Designing a minibinder against a MarR family regulator

The target is a DNA-binding transcriptional regulator of the MarR family, from Alphaproteobacteria.

Target sequence: MKTGLRRRQKGERATSMMDNALRDSPPPDATGFDPHDWPFFWMTQAVGRYLQRLETALKRVELDVSRWRVLMCLKDGQATSVSEIAELAIVKLPTMTKIVQRMQADGLVTCEARASDGRVTEVSLTERGLAARQEAWTIANKLYVQAFRTIAADDKQRLNRLMESIFNNLSEW

Starting minibinder sequence: ETPREKSIRGQAQALEWMGEELARRLEQARASEYSDAEDIAEAERKLEAIEDAAEDFRRNGPMPAEEFLEIFFDLML

All structures and outcomes here are computed predictions, and none has been measured.

What does A14F/F68L do to the starting design, our first parent, where A14 rests on target P35 and F41, and F68 on target F33 and P35? Predicted binding is reduced, so the parent stays. F14 meets target F33, P35 and W38, while L68 keeps only F33, and binder Q11, F72 and M76 each lose a contact. The new ring may crowd this patch, though the loss of F68 could also matter.

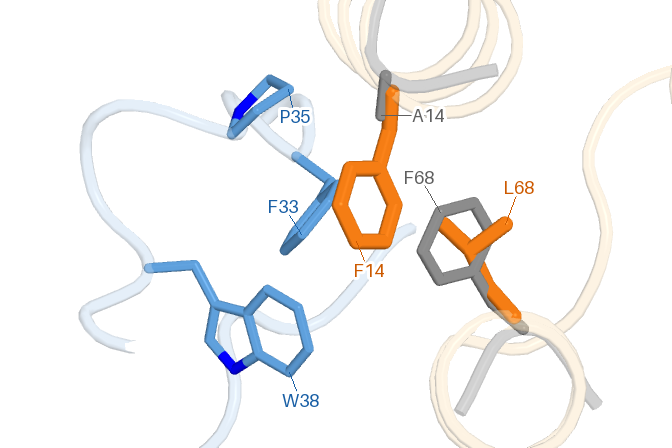
A14F/F68L near target F33, P35 and W38, with the old binder overlaid on the new pose, old side chains in gray, new ones in orange and target residues in blue. Here and below, any dashes link polar atoms that lie close in one sampled model; the discussion ignores those that don't recur across predictions.

How does D36F/E66Q fare, given that D36 only grazes target K98 and E66 has no regular partner? It is predicted to be harmless, and the parent is retained. F36 lies against target P94 and K98, and Q66 makes a backbone hydrogen bond with target P28. These added contacts bring no evident benefit.

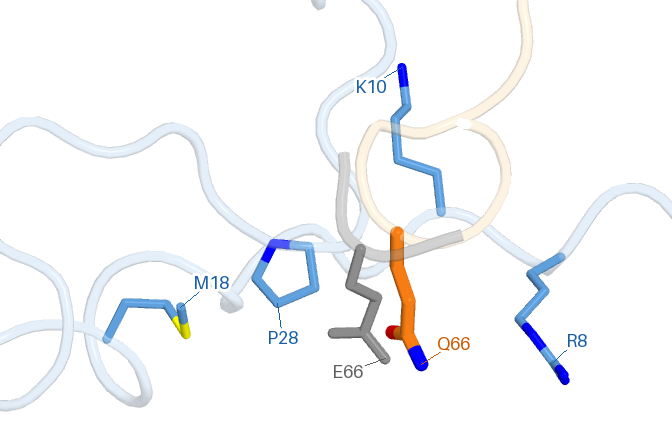
E66Q with target R8, K10, M18 and P28.

What about F68M/L69T, in the third helix, where F68 covers target F33 and P35, and L69 covers F33 and W38? Predicted binding is unchanged, as is the parent. Both new residues keep the same partners, which suggests that this patch accepts several side-chain shapes.

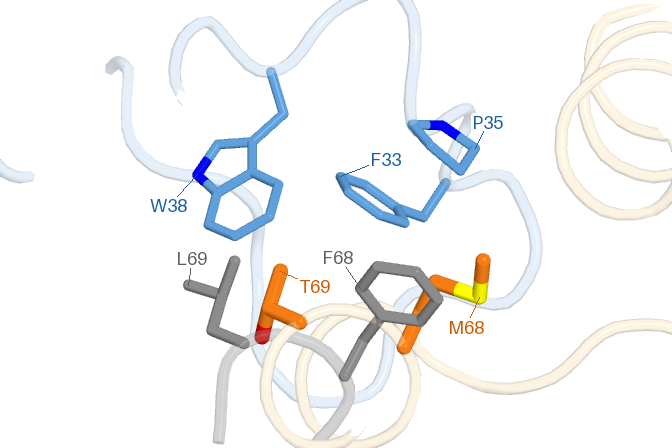
F68M/L69T beside target F33, P35 and W38.

In the first helix, W17 lies on target F41, T44 and Q45, and R24 on target Q52, so what follows from W17M/R24W? This mutant is favored by the calculation and becomes the parent. M17 fits against target F41, W42 and Q45, W24 spans target L51, Q52 and E55, and binder M18 reaches F41. A flexible methionine may settle more easily while the broad tryptophan buries more surface, but their contributions cannot be separated.

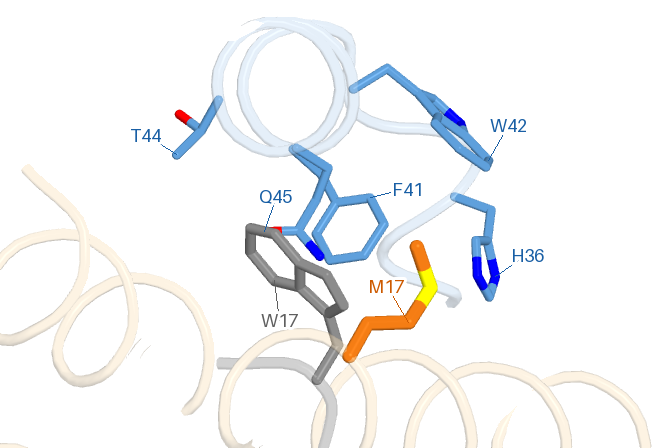
W17M among target H36, F41, W42, T44 and Q45.

What happens with K6M/M18F, when K6 forms salt bridges with target D34 and D37, and M18 touches target F41? By the model, the mutant is less likely to bind, and it is dropped. M6 hardly reaches D34, F18 stays on F41, and binder M17 loses target W42. Removing the positive charge beside two aspartates is a plausible cause, though the bulkier F18 may contribute.

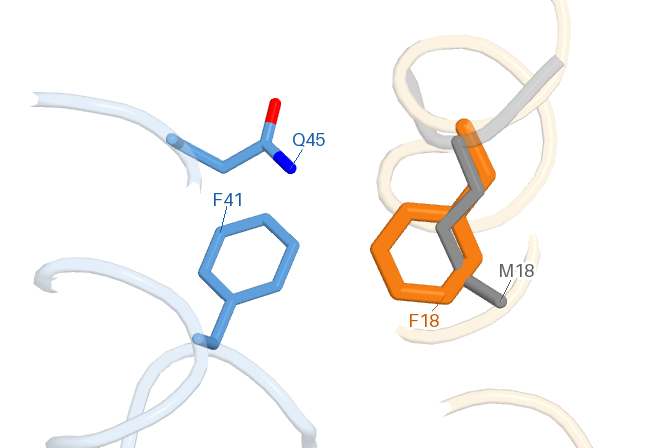
M18F beside target F41 and Q45.

Both L69 and F73 lean on target W38, and L69 also on target F33, so what does L69I/F73L do? It is predicted to be advantageous and is carried forward. I69 keeps both partners, L73 only brushes W38, and binder M18 leaves target F41. The contacts do not explain the gain.

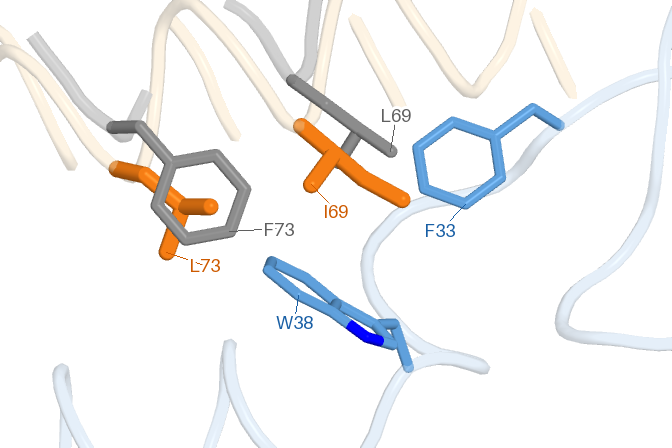
L69I/F73L with target F33 and W38.

What comes of G10L/F68Y/L73Y, where G10 skims target D34, P35 and H36, F68 covers target F33 and P35, and L73 brushes target W38? The calculation strongly disfavors it, and the parent stands. Both tyrosines reach W38 and L10 presses on D34 and H36, but binder K6 loses its salt bridges. The leucine may take space that the lysine needs.

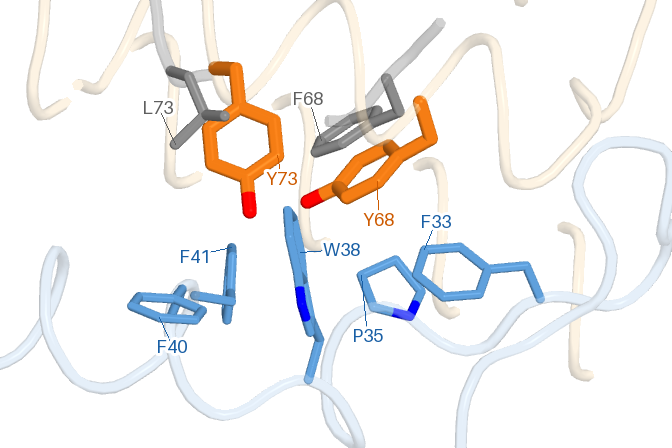
F68Y/L73Y among target F33, P35, W38, F40 and F41.

How does G10Q/E33Y/L77F fare, replacing that same glycine, a glutamate paired with target R67 and R102, and a leucine grazing target T44? Predicted binding is greatly reduced, and the mutant is discarded. Q10 hydrogen-bonds to target H36, Y33 rests on R102, and F77 makes little contact. The salt bridges of both binder K6 and E33 disappear, and either loss could be costly.

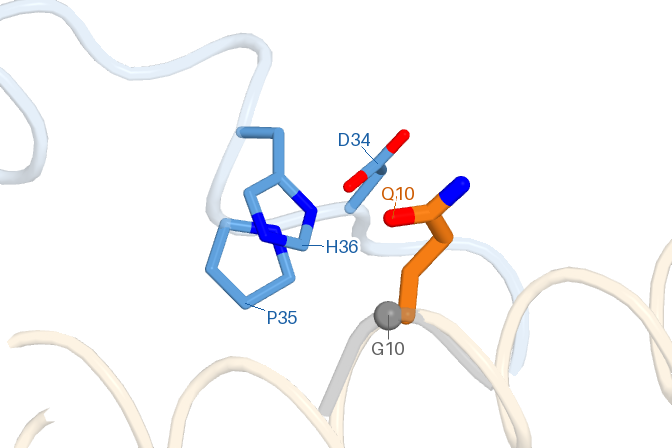
G10Q beside target D34, P35 and H36.

Binder S7 touches target G32 and hydrogen-bonds to the F33 backbone, while binder Y34 nestles among target S66, K98, I99 and R102 and hydrogen-bonds to R67. What does S7M/Y34E do? It is predicted to be harmful and is not kept. M7 lies along target T31, G32 and F33 without the hydrogen bond. E34 pairs with R102 but sits near the target's acidic D64, and binder E33 loses R67. Charge repulsion and lost hydrogen bonds may both contribute.

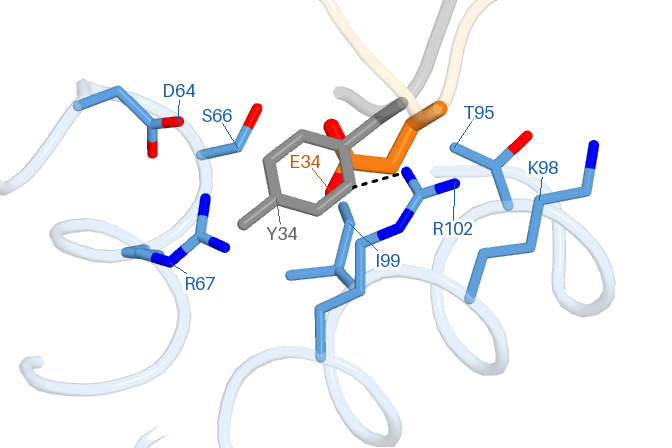
Y34E among target D64, S66, R67, K98, I99 and R102.

What is the effect of Q13E/E21N, where Q13 rests on target H36 and E21 hydrogen-bonds to target Q52? The pair is predicted to be tolerated, leaving the parent in place. E13 stays on H36, while the shorter N21 only skims target G48 and Q52. That hydrogen bond appears dispensable here.

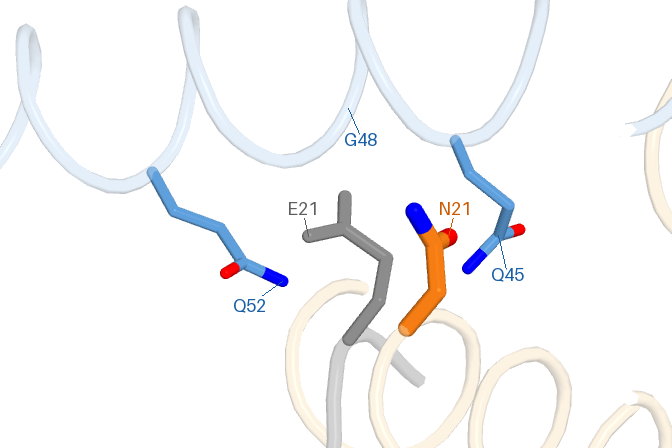
E21N near target Q45, G48 and Q52.

And I69K/M76V, with I69 on target F33 and W38, and M76 just reaching target T44 and Q45? Predicted binding is about the same, so the parent remains. K69 keeps both aromatic partners, V76 stays peripheral, and binder L73 settles onto W38. The hydrocarbon stem of lysine can probably stand in for isoleucine.

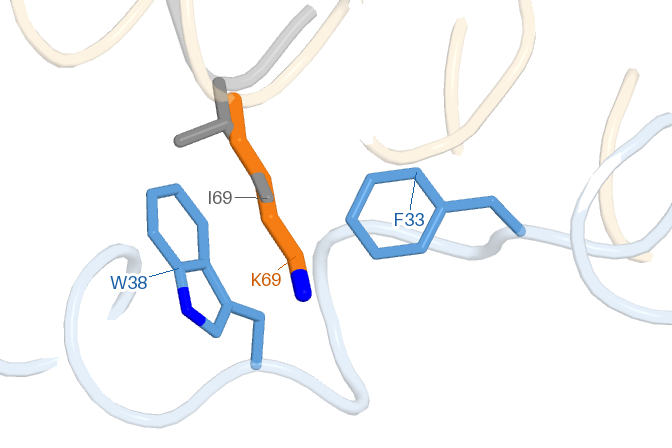
I69K beside target F33 and W38.

What does E33Q/Y34W do in the binder's loop, where E33 pairs with target R67 and R102, and Y34 sits among target S66, R67, K98, I99 and R102? The calculation is indifferent, and the parent is kept. Q33 hydrogen-bonds to R102, while W34 covers much of the tyrosine's site and hydrogen-bonds to target D64. The salt bridges seem replaceable, at least with tryptophan next door.

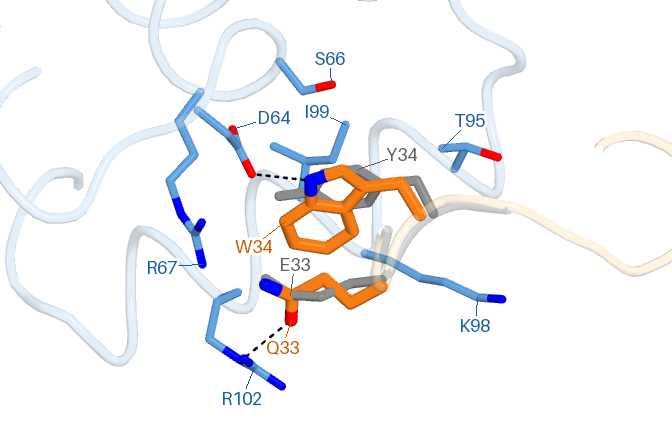
E33Q/Y34W near target D64, R67, K98, I99 and R102, with the old binder overlaid on the new pose.

What follows from D39E/E66L, when D39 only grazes target K92 and E66 has no lasting contact? It is predicted to be damaging and is set aside. Neither new residue holds a contact with the target, so the interface offers no clear explanation.

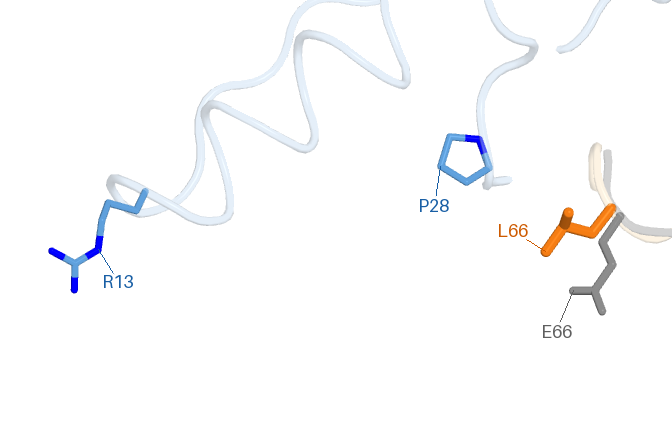
E66L with target R13 and P28.

How does A14L/E21R/I69S fare, with A14 against target P35 and F41, E21 bonded to target Q52, and I69 on target F33 and W38? The mutant is far less likely to bind, by the model, and is dropped. It cannot be placed reliably on the target, so its contacts are unknown. Crowding at binder position 14 would fit the earlier A14F mutant, but neither isolates that substitution.

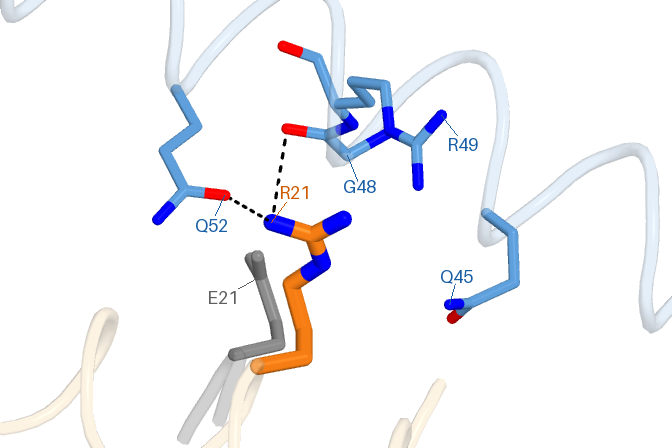
E21R with target Q45, G48, R49 and Q52.

What about G10N/A65F, where G10 lies close to target D34, P35 and H36, and A65 touches target F33? Predicted binding is reduced, and the parent stays. N10 hydrogen-bonds to D34 and H36, and F65 remains on F33, but binder K6 again loses its salt bridges. Every replacement of G10 comes with this loss, suggesting that glycine leaves room for the lysine.

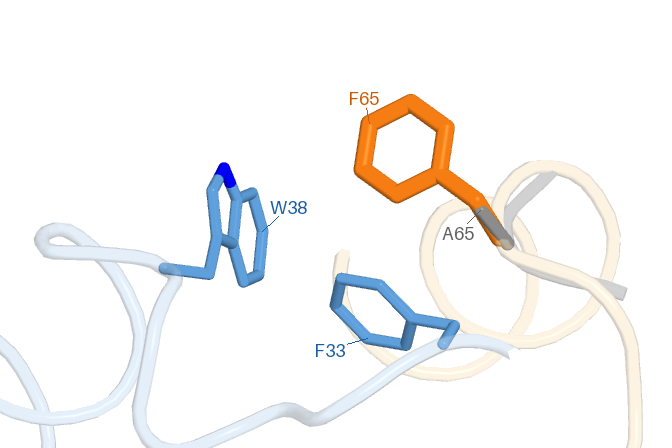
A65F near target F33 and W38, with the old binder overlaid on the new pose.

What does M17T/Y34N do, given that M17 lies on target F41, W42 and Q45, and Y34 fills the site around target R67 and I99? It is predicted to be very harmful and is discarded. The binder shifts, T17 only brushes Q45, and N34 has no stable partner. Binder E21 and E33 also lose their bonds to target Q52 and R67, respectively. Shrinking side chains in two separate patches probably removes too much buried surface.

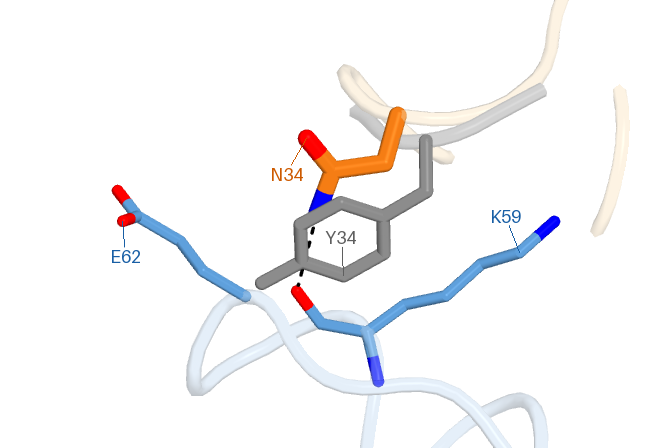
Y34N with target K59 and E62, with the old binder overlaid on the new pose.

What comes of S7T/D39E/F72L, where S7 bonds to the backbone of target F33, D39 grazes target K92, and F72 sits on target W38, F41 and T44? The calculation disfavors it, so the parent is retained. In a shifted pose, T7 bonds to the backbone of target G32 instead, E39 has no regular partner, and L72 trades T44 for target F40. Any of the three could be responsible, including D39E, which also appears in an earlier disfavored mutant.

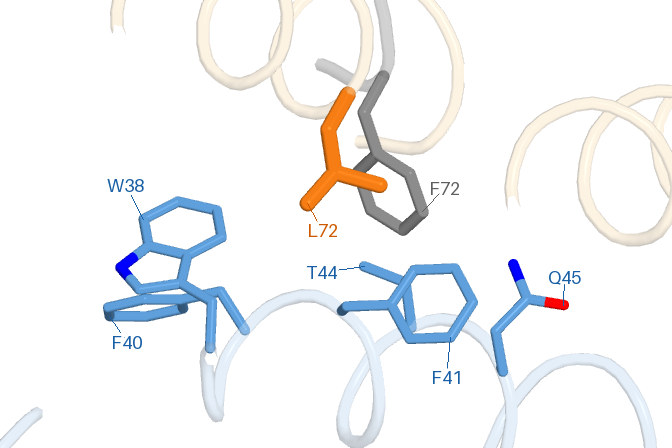
F72L among target W38, F40, F41, T44 and Q45.

How does Q13E/I69E/F72H fare, with Q13 on target H36, I69 on target F33 and W38, and F72 on target W38, F41 and T44? Predicted binding is improved, and the mutant becomes the parent. E13 keeps H36, E69 keeps only W38, and H72 retains its neighbors while adding a hydrogen bond to T44. Binder R4, M18 and E21 gain contacts with target T31, F41 and G48, respectively. A ring that can also bond to a threonine is an appealing explanation, but the glutamates may share the credit.

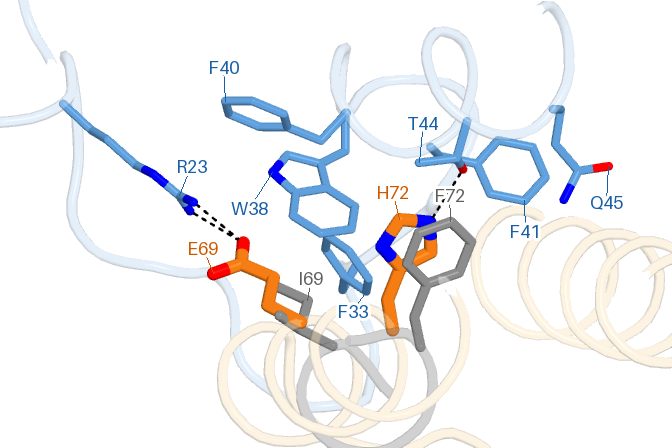
I69E/F72H near target F33, W38, F40, F41 and T44.

The best design overall is this last parent, which differs from the start by Q13E/W17M/R24W/L69E/F72H/F73L. By the model it is far more likely to bind than the starting design, and its interface is predicted with confidence.

Final sequence: ETPREKSIRGQAEALEMMGEELAWRLEQARASEYSDAEDIAEAERKLEAIEDAAEDFRRNGPMPAEEFEEIHLDLML

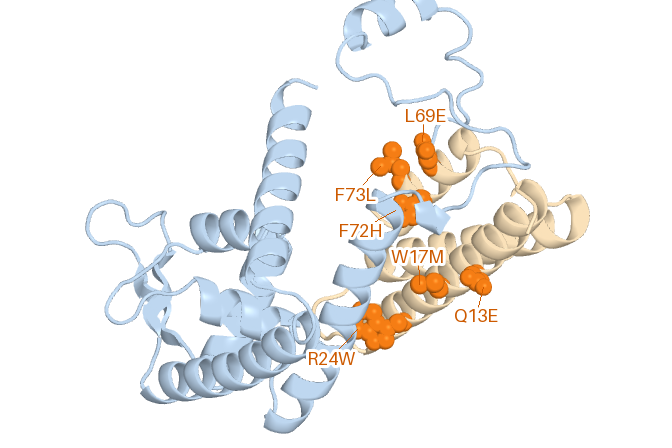
The whole final complex, with the target in pale blue, the binder in pale orange and the side chains that differ from the start as orange spheres.

The predictions favor a binder whose first and third helices cover the target's nonpolar F33, P35, W38 and F41. On the binder, that means a small A14, a flexible M17, phenylalanine or methionine at 68, and a ring at 72, where histidine can also bond to target T44. A broad W24 extends the interface to target L51, Q52 and E55. Binder position 69 accepts nonpolar, polar and charged residues, and 73 need not be aromatic.

Around this core, the calculation favors a positive K6 facing target D34 and D37, a glycine at 10 to leave it room, and a small S7 bonding to the target backbone. In the binder's loop, it favors tyrosine or tryptophan at 34 against target K98, I99 and R102, with glutamate or glutamine at 33. It argues against enlarging binder positions 10 or 14, removing the charge at 6, or putting a short polar or acidic residue at 34, and added contacts alone do not ensure better predicted binding. Because every mutant combines substitutions, these preferences for single positions remain inferences.